Mutations in a nanobody designed against a Clostridium spore coat protein

The target is a spore coat protein from Clostridium: MTNIKSADKQIEENNLRVIKDELGYEALMNKKYDLYAQYCTNPELKNLCQQGAATHKQNFNQLKSYIESHQ

The starting nanobody, numbered sequentially along its chain, is: EVQLVESGGRLVRTGGSLRLSCAASGYTLGDAFYGWFRQAPGKEREVVAAIFIIDGLVWYADSVKGRFTISRDNAKNTVYLQMNSLKPEDTAVYYCARWEVVIGSSGGSALEDYWGQGTQVTVSS

Modelled complex:
């Protein structure tokens, strides 16, 4: 029977607080870029704002996955 | 209110360089979008470059890509447009603009936009 290295799965409490704050930031930026895209009439600027929104959504999902795998 | 003041427009020869400045008088640059627009005689105003201040995301129209560079100096509350390899077709009044999305307490949103008065760029052959 192989031992599972459980210590690598724990997040120190101060680091968890920082990651949760970063989650809030990424969600806010995703929302703001989505709103800028909705208001943009120029199609190229609209696409740029949509790319910004997608980047922040991906960042959010990566941080969320990190937390879920290390709880 | 935010006030935008453009400067740096002048007459230059084809192939020359010029830097435009846009100062956000009395305010920080914030987390808004800034853009440079131009309007040539008899043409519609068009966006040539844009920057989102907080993360530095930049965009350029195809007609200026590789020749123009948008940048900012947060300490001076100023956005720049460096224009290289200028052509007669770059002749226009150049405007700085700021867009800011405002989210109200009820959850609604609105776009606020601010425009400078323009600076003339003339490129001679």
């Amino acid at each position: 029977m192989t031992n599972i290295k459980s210590a690598d799965k724990q997040i120190e409490e101060n680091n968890l607080r920082v990651i949760k704050d970063e989650l809030g930031y990424e969600a806010l930026m995703n929302k703001k870029y989505d709103l800028y895209a909705q208001y943009c009439t120029n199609p190229e600027l609209k696409n740029l704002c949509q790319q910004g929104a997608a980047t922040h959504k991906q960042n959010f999902n990566q941080l969320k996955s990190y937390i879920e795998s290390h709880q | 209110e935010v006030q935008l003041v453009e400067s740096g427009g002048r007459l230059v020869r084809t192939g020359g360089s010029l830097r435009l400045s846009c100062a956000a008088s009395g305010y920080t640059l914030g987390d808004a979008f800034y853009g440079w627009f131009r309007q040539a005689p008899g043409k519609e105003r068009e966006v040539v470059a844009a920057i989102f201040i907080i993360d530095g995301l930049v965009w350029y129209a195809d007609s200026v890509k590789g020749r123009f560079t948008i940048s900012r100096d947060n300490a001076k509350n100023t956005v720049y447009l460096q224009m290289n390899s200028l052509k007669p077709e770059d002749t226009a009044v150049y405007y700085c603009a700021r867009w800011e999305v405002v989210i109200g307490s009820s959850g609604g949103s609105a776009l606020e936009d601010y425009w400078g008065q323009g600076t003339q760029v003339t490129v001679s052959s």

All structures and binding outcomes here are predictions drawn from a modelled interface, not measurements.

Step 1. D55F replaces the binder's Asp55, a CDR2 residue that hydrogen bonds to target Tyr33 and rests against it. The variant ranks lower than the starting design, which remains the baseline. No reliable pose emerges, but phenylalanine cannot make the side-chain hydrogen bond, and this may explain the loss.

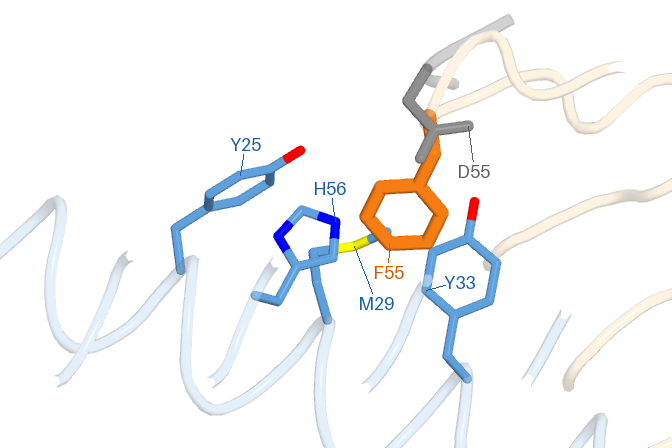
D55F laid onto the baseline pose near target Tyr33 and His56, with the old side chain gray, the new one orange and target residues blue. The close-ups each come from a single predicted structure, whose polar contacts are dashed; the discussion ignores those that don't recur across predictions.

Step 2. D55V puts a small, branched hydrocarbon in place of the same aspartate beside target Tyr33. Predicted affinity falls. The binding geometry is uncertain, though valine's modest size suggests that bulk alone is not the problem.

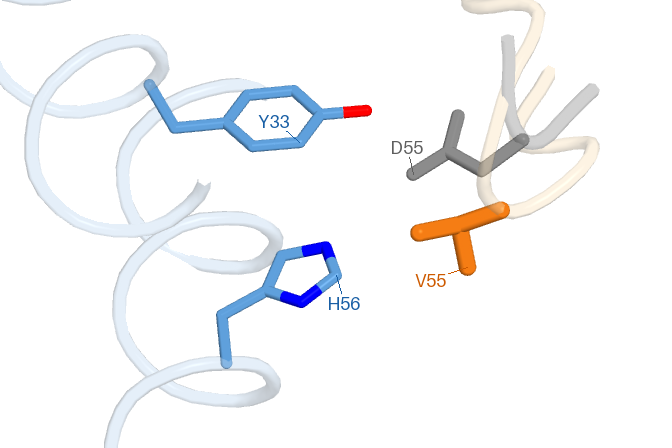
D55V on the baseline pose, beside target Tyr33 and His56.

Step 3. D55W offers target Tyr33 a large indole ring in place of the Asp55 carboxylate. This is predicted to weaken binding. The variant cannot be placed with confidence; like the previous two, it removes both a negative charge and a hydrogen-bond acceptor.

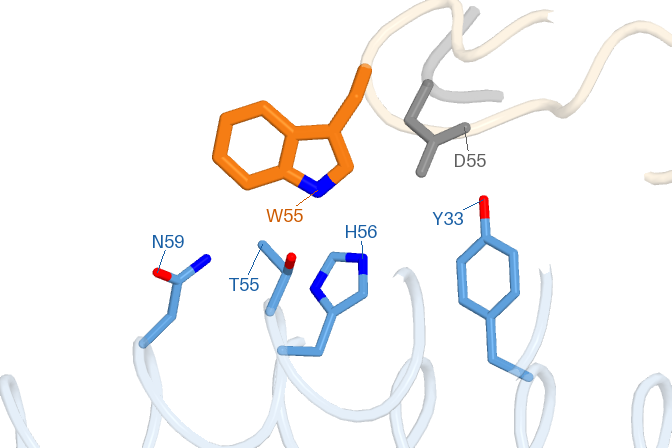
D55W on the baseline pose, near target Tyr33, His56 and Asn59.

Step 4. L111F enlarges a CDR3 leucine that lies against target Tyr36 and Tyr39. The modelled interaction gets weaker, and Leu111 stays. Without a dependable pose the cause is open, but a rigid ring may fit against the two tyrosines less well than leucine.

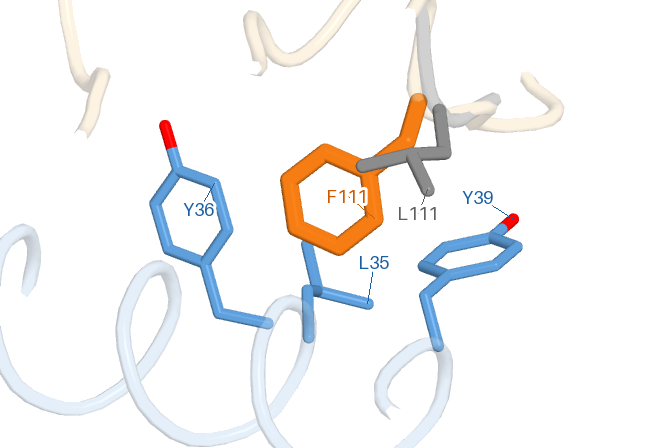
L111F on the baseline pose, with target Leu35, Tyr36 and Tyr39.

Step 5. D55N turns the carboxylate that bonds to target Tyr33 into a neutral amide of similar shape. The mutation is predicted to be damaging and yields no trustworthy pose. Since asparagine can still form hydrogen bonds, the four substitutions together suggest that the charged carboxylate itself matters. Asp55 is retained.

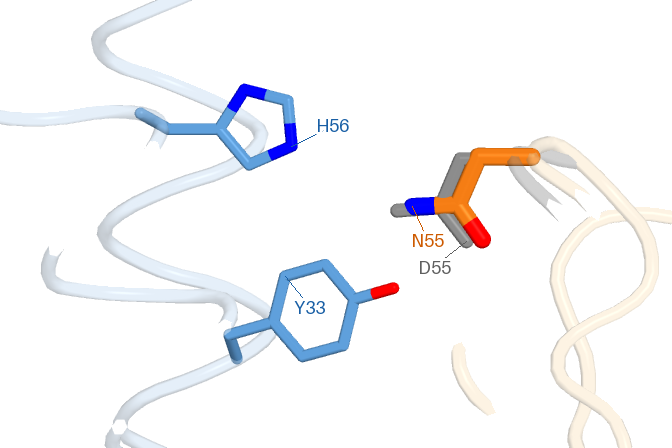
D55N on the baseline pose, next to target Tyr33 and His56.

Step 6. F33M exchanges the binder's Phe33, a CDR1 ring touching target Tyr36, for a flexible methionine. Predicted affinity rises sharply, and the variant becomes the baseline. Met33 still touches Tyr36, while binder Ala50 gains contact with target Leu45 and binder Trp99 with target Tyr36 and Tyr39. The slimmer side chain probably lets its neighbors settle onto the target. That appears to outweigh two losses: the packing of Asp55 against target Tyr33, and a backbone hydrogen bond between binder Val101 and Tyr36.

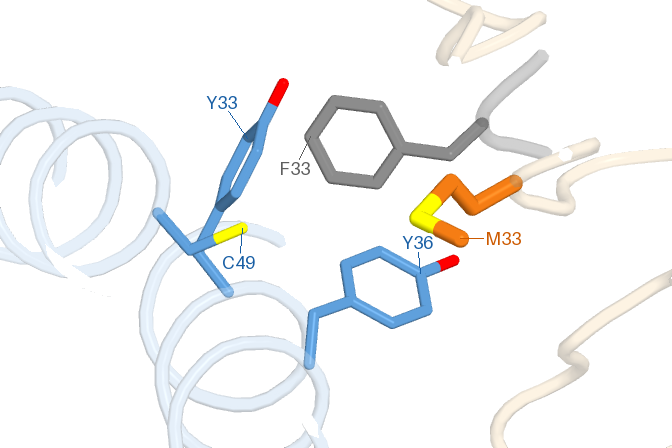
F33M with target Tyr33, Tyr36 and Cys49.

Step 7. W99I shrinks the CDR3 tryptophan that now contacts target Tyr36, Tyr39 and Cys40. It is predicted to strengthen binding and is carried forward with F33M. Ile99 keeps both tyrosine contacts, binder Met33 reaches Cys40, and binder Asp113 meets Tyr39 and hydrogen bonds to it. Removing the indole seems to make room for these interactions.

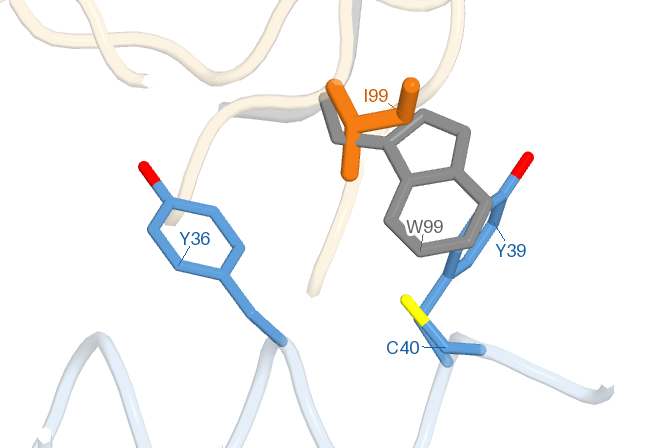
W99I with target Tyr36, Tyr39 and Cys40.

Step 8. D31N+A32Y+F52W alters three binder residues. Asp31 forms a salt bridge with target Lys32, Ala32 grazes target Tyr36, and Phe52 sits among target Tyr33, Tyr36, Leu45 and Cys49. The combination ranks far lower and is dropped. No reliable pose is available. Tryptophan may crowd the Phe52 site, but its effect cannot be separated from the other two.

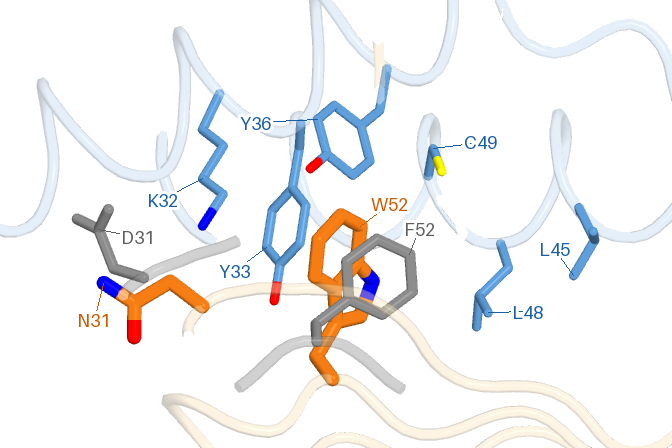
F52W and D31N with target Lys32, Tyr33, Tyr36, Leu45 and Cys49.

Step 9. I54P introduces proline into CDR2, where Ile54 leans on target Met29. The ranking is about the same, so the baseline stands. Pro54 only brushes target Tyr25 and Met29. Binder Asp55 gains a hydrogen bond to target His56, while binder Leu57 loses contact with target Tyr33, and these changes may cancel.

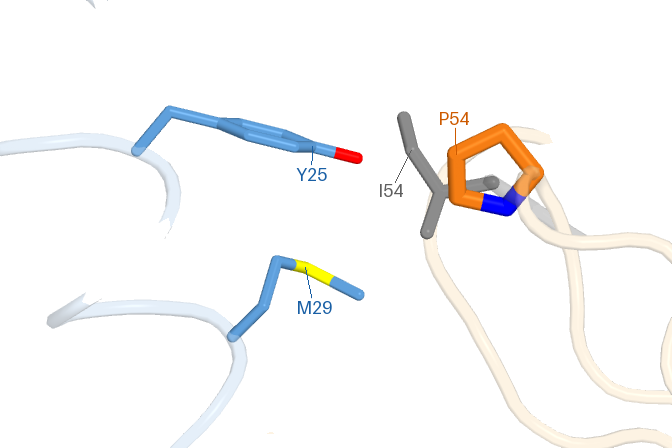
I54P with target Tyr25 and Met29.

Step 10. D31G removes the binder side chain that lies along target Lys32 and pairs with its charge. The mutation is predicted to be tolerated, with no clear gain, and is not kept. Gly31 makes backbone hydrogen bonds to target Lys32 and Tyr36, and binder Ile54 picks up target Tyr25. Either these compensate or the salt bridge contributes little.

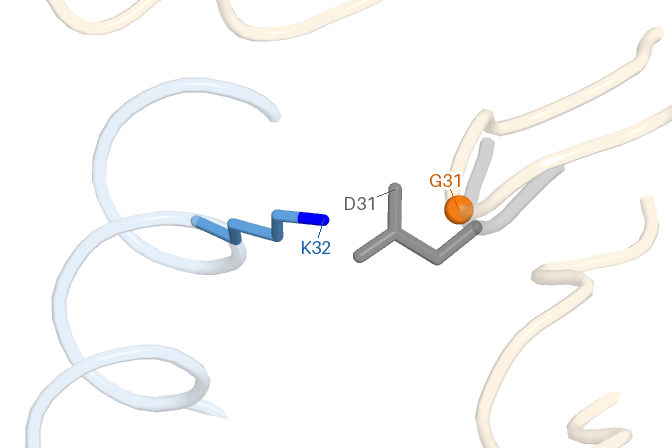
D31G beside target Lys32.

Step 11. D31Q+F52Y+I54M neutralizes the partner of target Lys32, adds a hydroxyl to the ring facing target Tyr33, Tyr36, Leu45 and Cys49, and lengthens the residue on target Met29. The modelled interaction gets much weaker, and the baseline is unchanged. The pose is unresolved. Burying a hydroxyl at position 52 could be costly, although that mutation is not tested alone.

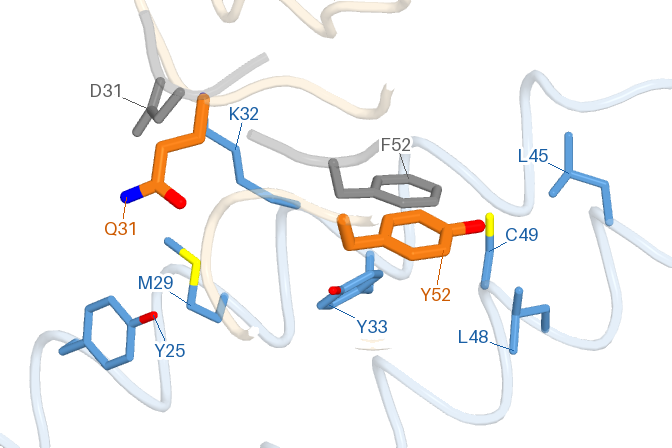
F52Y and D31Q with target Lys32, Tyr33, Leu45 and Cys49.

Step 12. W59Y+I99L+S109T makes three conservative changes to the binder. Trp59 covers target Asn42, Glu44, Leu45 and Leu48, Ile99 contacts target Tyr36 and Tyr39, and Ser109 skims target Leu35. Predicted affinity falls steeply, and none is adopted. Tyr59 misses Asn42, Leu99 trades packing against Tyr36 for a backbone hydrogen bond, and Thr109 just reaches target Lys31. Binder Met33 also loses target Cys40, and binder Ala50 and Phe52 both lose Leu45. This suggests looser packing overall, without singling out one mutation.

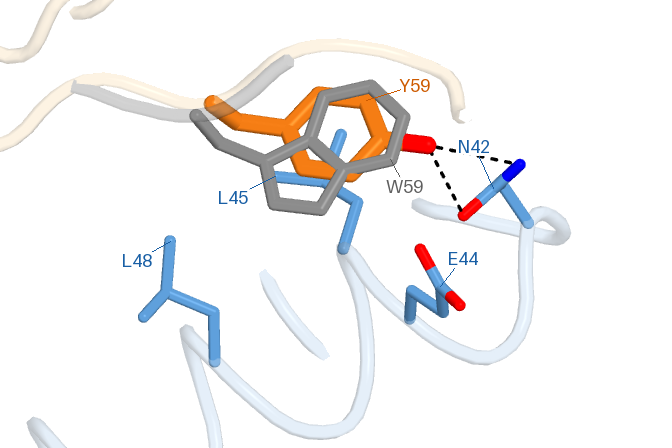
W59Y with target Asn42, Glu44, Leu45 and Leu48.

Step 13. M33F+I99S+S109Y restores phenylalanine where Met33 touches target Tyr36 and Cys40, shortens Ile99 beside target Tyr36 and Tyr39, and enlarges Ser109 near target Leu35. The set is predicted to be severely damaging and is discarded. Phe33 contacts target Tyr36, Leu48 and Cys49, Ser99 scarcely reaches Tyr36, and Tyr109 lies on Leu35 and Tyr39. Binder Val47 loses target Asn42, and Ala50 and Phe52 again lose target Leu45. Reversing step 6 and giving up the Ile99 packing are both plausible causes.

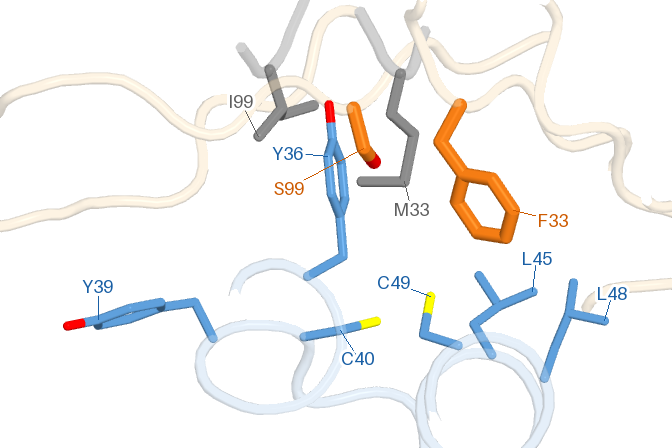
M33F and I99S with target Tyr36, Tyr39, Cys40, Leu48 and Cys49.

Step 14. V58T adds polarity to a CDR2 residue in marginal contact with target Leu48. Predicted affinity is essentially level, and Val58 stays. Thr58 touches Leu48 just as lightly, so this side chain probably matters little to the interface.

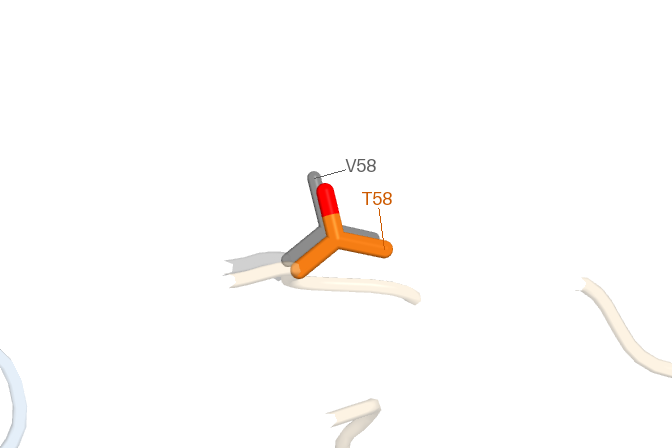
V58T, with no target residue close enough to be drawn.

Step 15. F52L substitutes a smaller aliphatic side chain for the ring amid target Tyr33, Tyr36, Leu45 and Cys49. It is predicted to weaken binding greatly, so Phe52 remains. Leu52 keeps Tyr33 and Cys49 and adds target Leu48, but gives up Tyr36 and Leu45. Binder Met33 shifts from target Tyr36 and Cys40 to Cys49, and binder Val47 leaves target Asn42. New contacts between Asp55 and target His56, including a hydrogen bond, do not make up the difference. The phenyl ring appears to hold the surrounding interface in register.

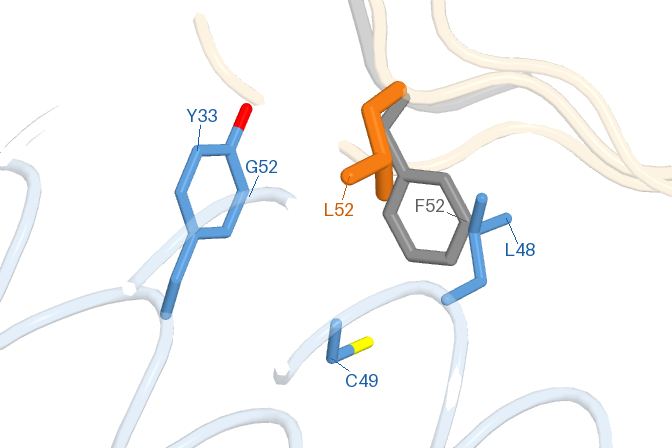
F52L, with the baseline binder laid onto the variant's pose, near target Tyr33, Leu48 and Cys49.

Step 16. I54V trims one carbon from the binder residue resting on target Met29. The modelled interaction hardly changes, and the baseline is kept. Val54 still reaches Met29, which suggests that the extra carbon is dispensable.

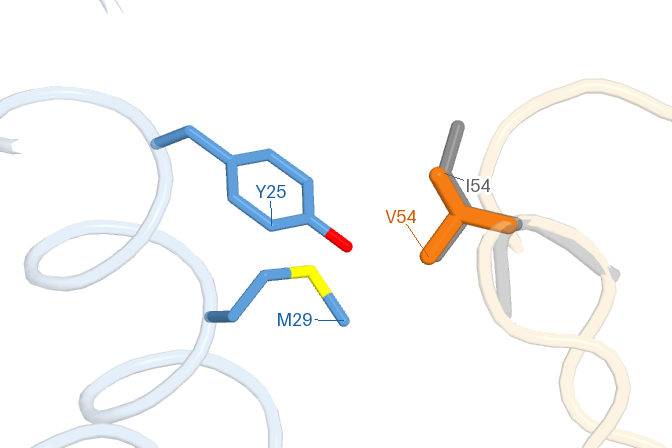
I54V with target Tyr25 and Met29.

Step 17. I54P+S109Y+A110R combines proline beside target Met29 with two CDR3 mutations: Ser109 only skims target Leu35, and Ala110 has no persistent contact. The variant ranks higher, and all three mutations enter the baseline. Tyr109 lies against target Leu28 and Lys31, while Arg110 grazes Leu35. As in step 9, Asp55 gains target His56 and Leu57 loses target Tyr33. Because I54P alone is neutral, the gain likely comes from CDR3. The wider reach of Tyr109 is a plausible source, but it is not isolated, and S109Y also appears in the much lower-ranked variant of step 13.

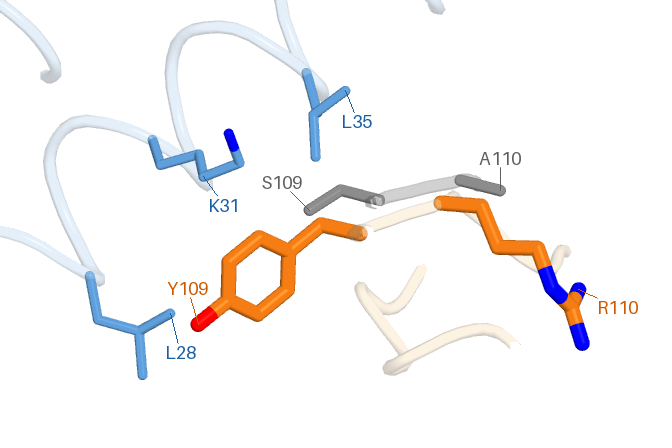
S109Y and A110R with target Leu28, Lys31 and Leu35.

Step 18. D31R+A32G+F52L reverses the charge paired with target Lys32, removes a methyl group near target Tyr36, and replaces the ring contacting target Tyr33, Tyr36, Leu45 and Cys49. Predicted affinity falls a long way, leaving the baseline in place. There is no credible pose to inspect. Step 15 suggests that F52L could be enough, and repulsion between Arg31 and Lys32 may add to it.

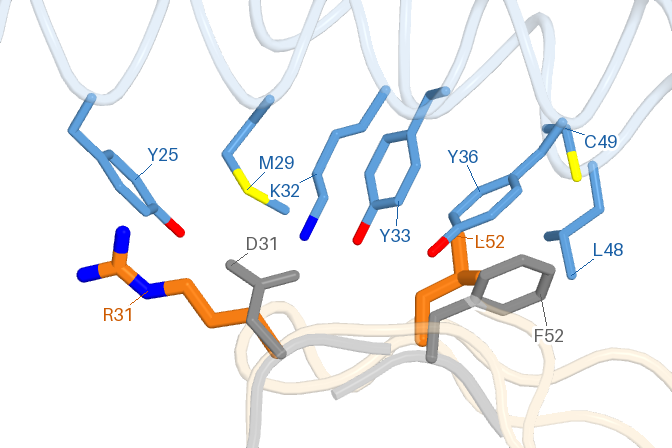
F52L and D31R with target Lys32, Tyr33, Tyr36 and Cys49.

The best design comes from step 17, carries F33M+I54P+W99I+S109Y+A110R, and ranks far above the start with a confidently predicted interface: EVQLVESGGRLVRTGGSLRLSCAASGYTLGDAMYGWFRQAPGKEREVVAAIFIPDGLVWYADSVKGRFTISRDNAKNTVYLQMNSLKPEDTAVYYCARIEVVIGSSGGYRLEDYWGQGTQVTVSS

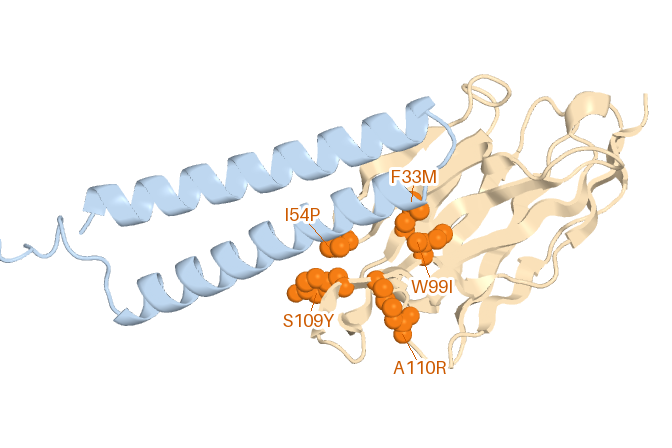
The final complex, with the target pale blue, the binder pale orange and side chains that differ from the start as orange spheres.

The predictions favor a closely fitted hydrophobic surface over the target's helical residues Tyr33, Tyr36, Tyr39, Leu45, Leu48 and Cys49. On the binder, that means phenylalanine at 52, flexible methionine at 33, and medium-sized aliphatic side chains at 99 and 111. Trp59 covers the target patch from Asn42 to Leu48, and Val101 lies on target Lys32, Leu35 and Tyr36, although neither is tested individually.

Around this core, the predictions favor aspartate at binder position 55, hydrogen bonded to target Tyr33 and His56. The best model also has binder Asp113 bonded to target Tyr39, and Tyr109, introduced with Pro54 and Arg110, extending to target Leu28 and Lys31. Binder positions 31, 54 and 58 tolerate the single mutations tried. The changes to avoid are replacing Phe52 or Asp55 and placing bulky rings at binder positions 33, 99 or 111: despite the target's many tyrosines, slimmer side chains rank higher at all three.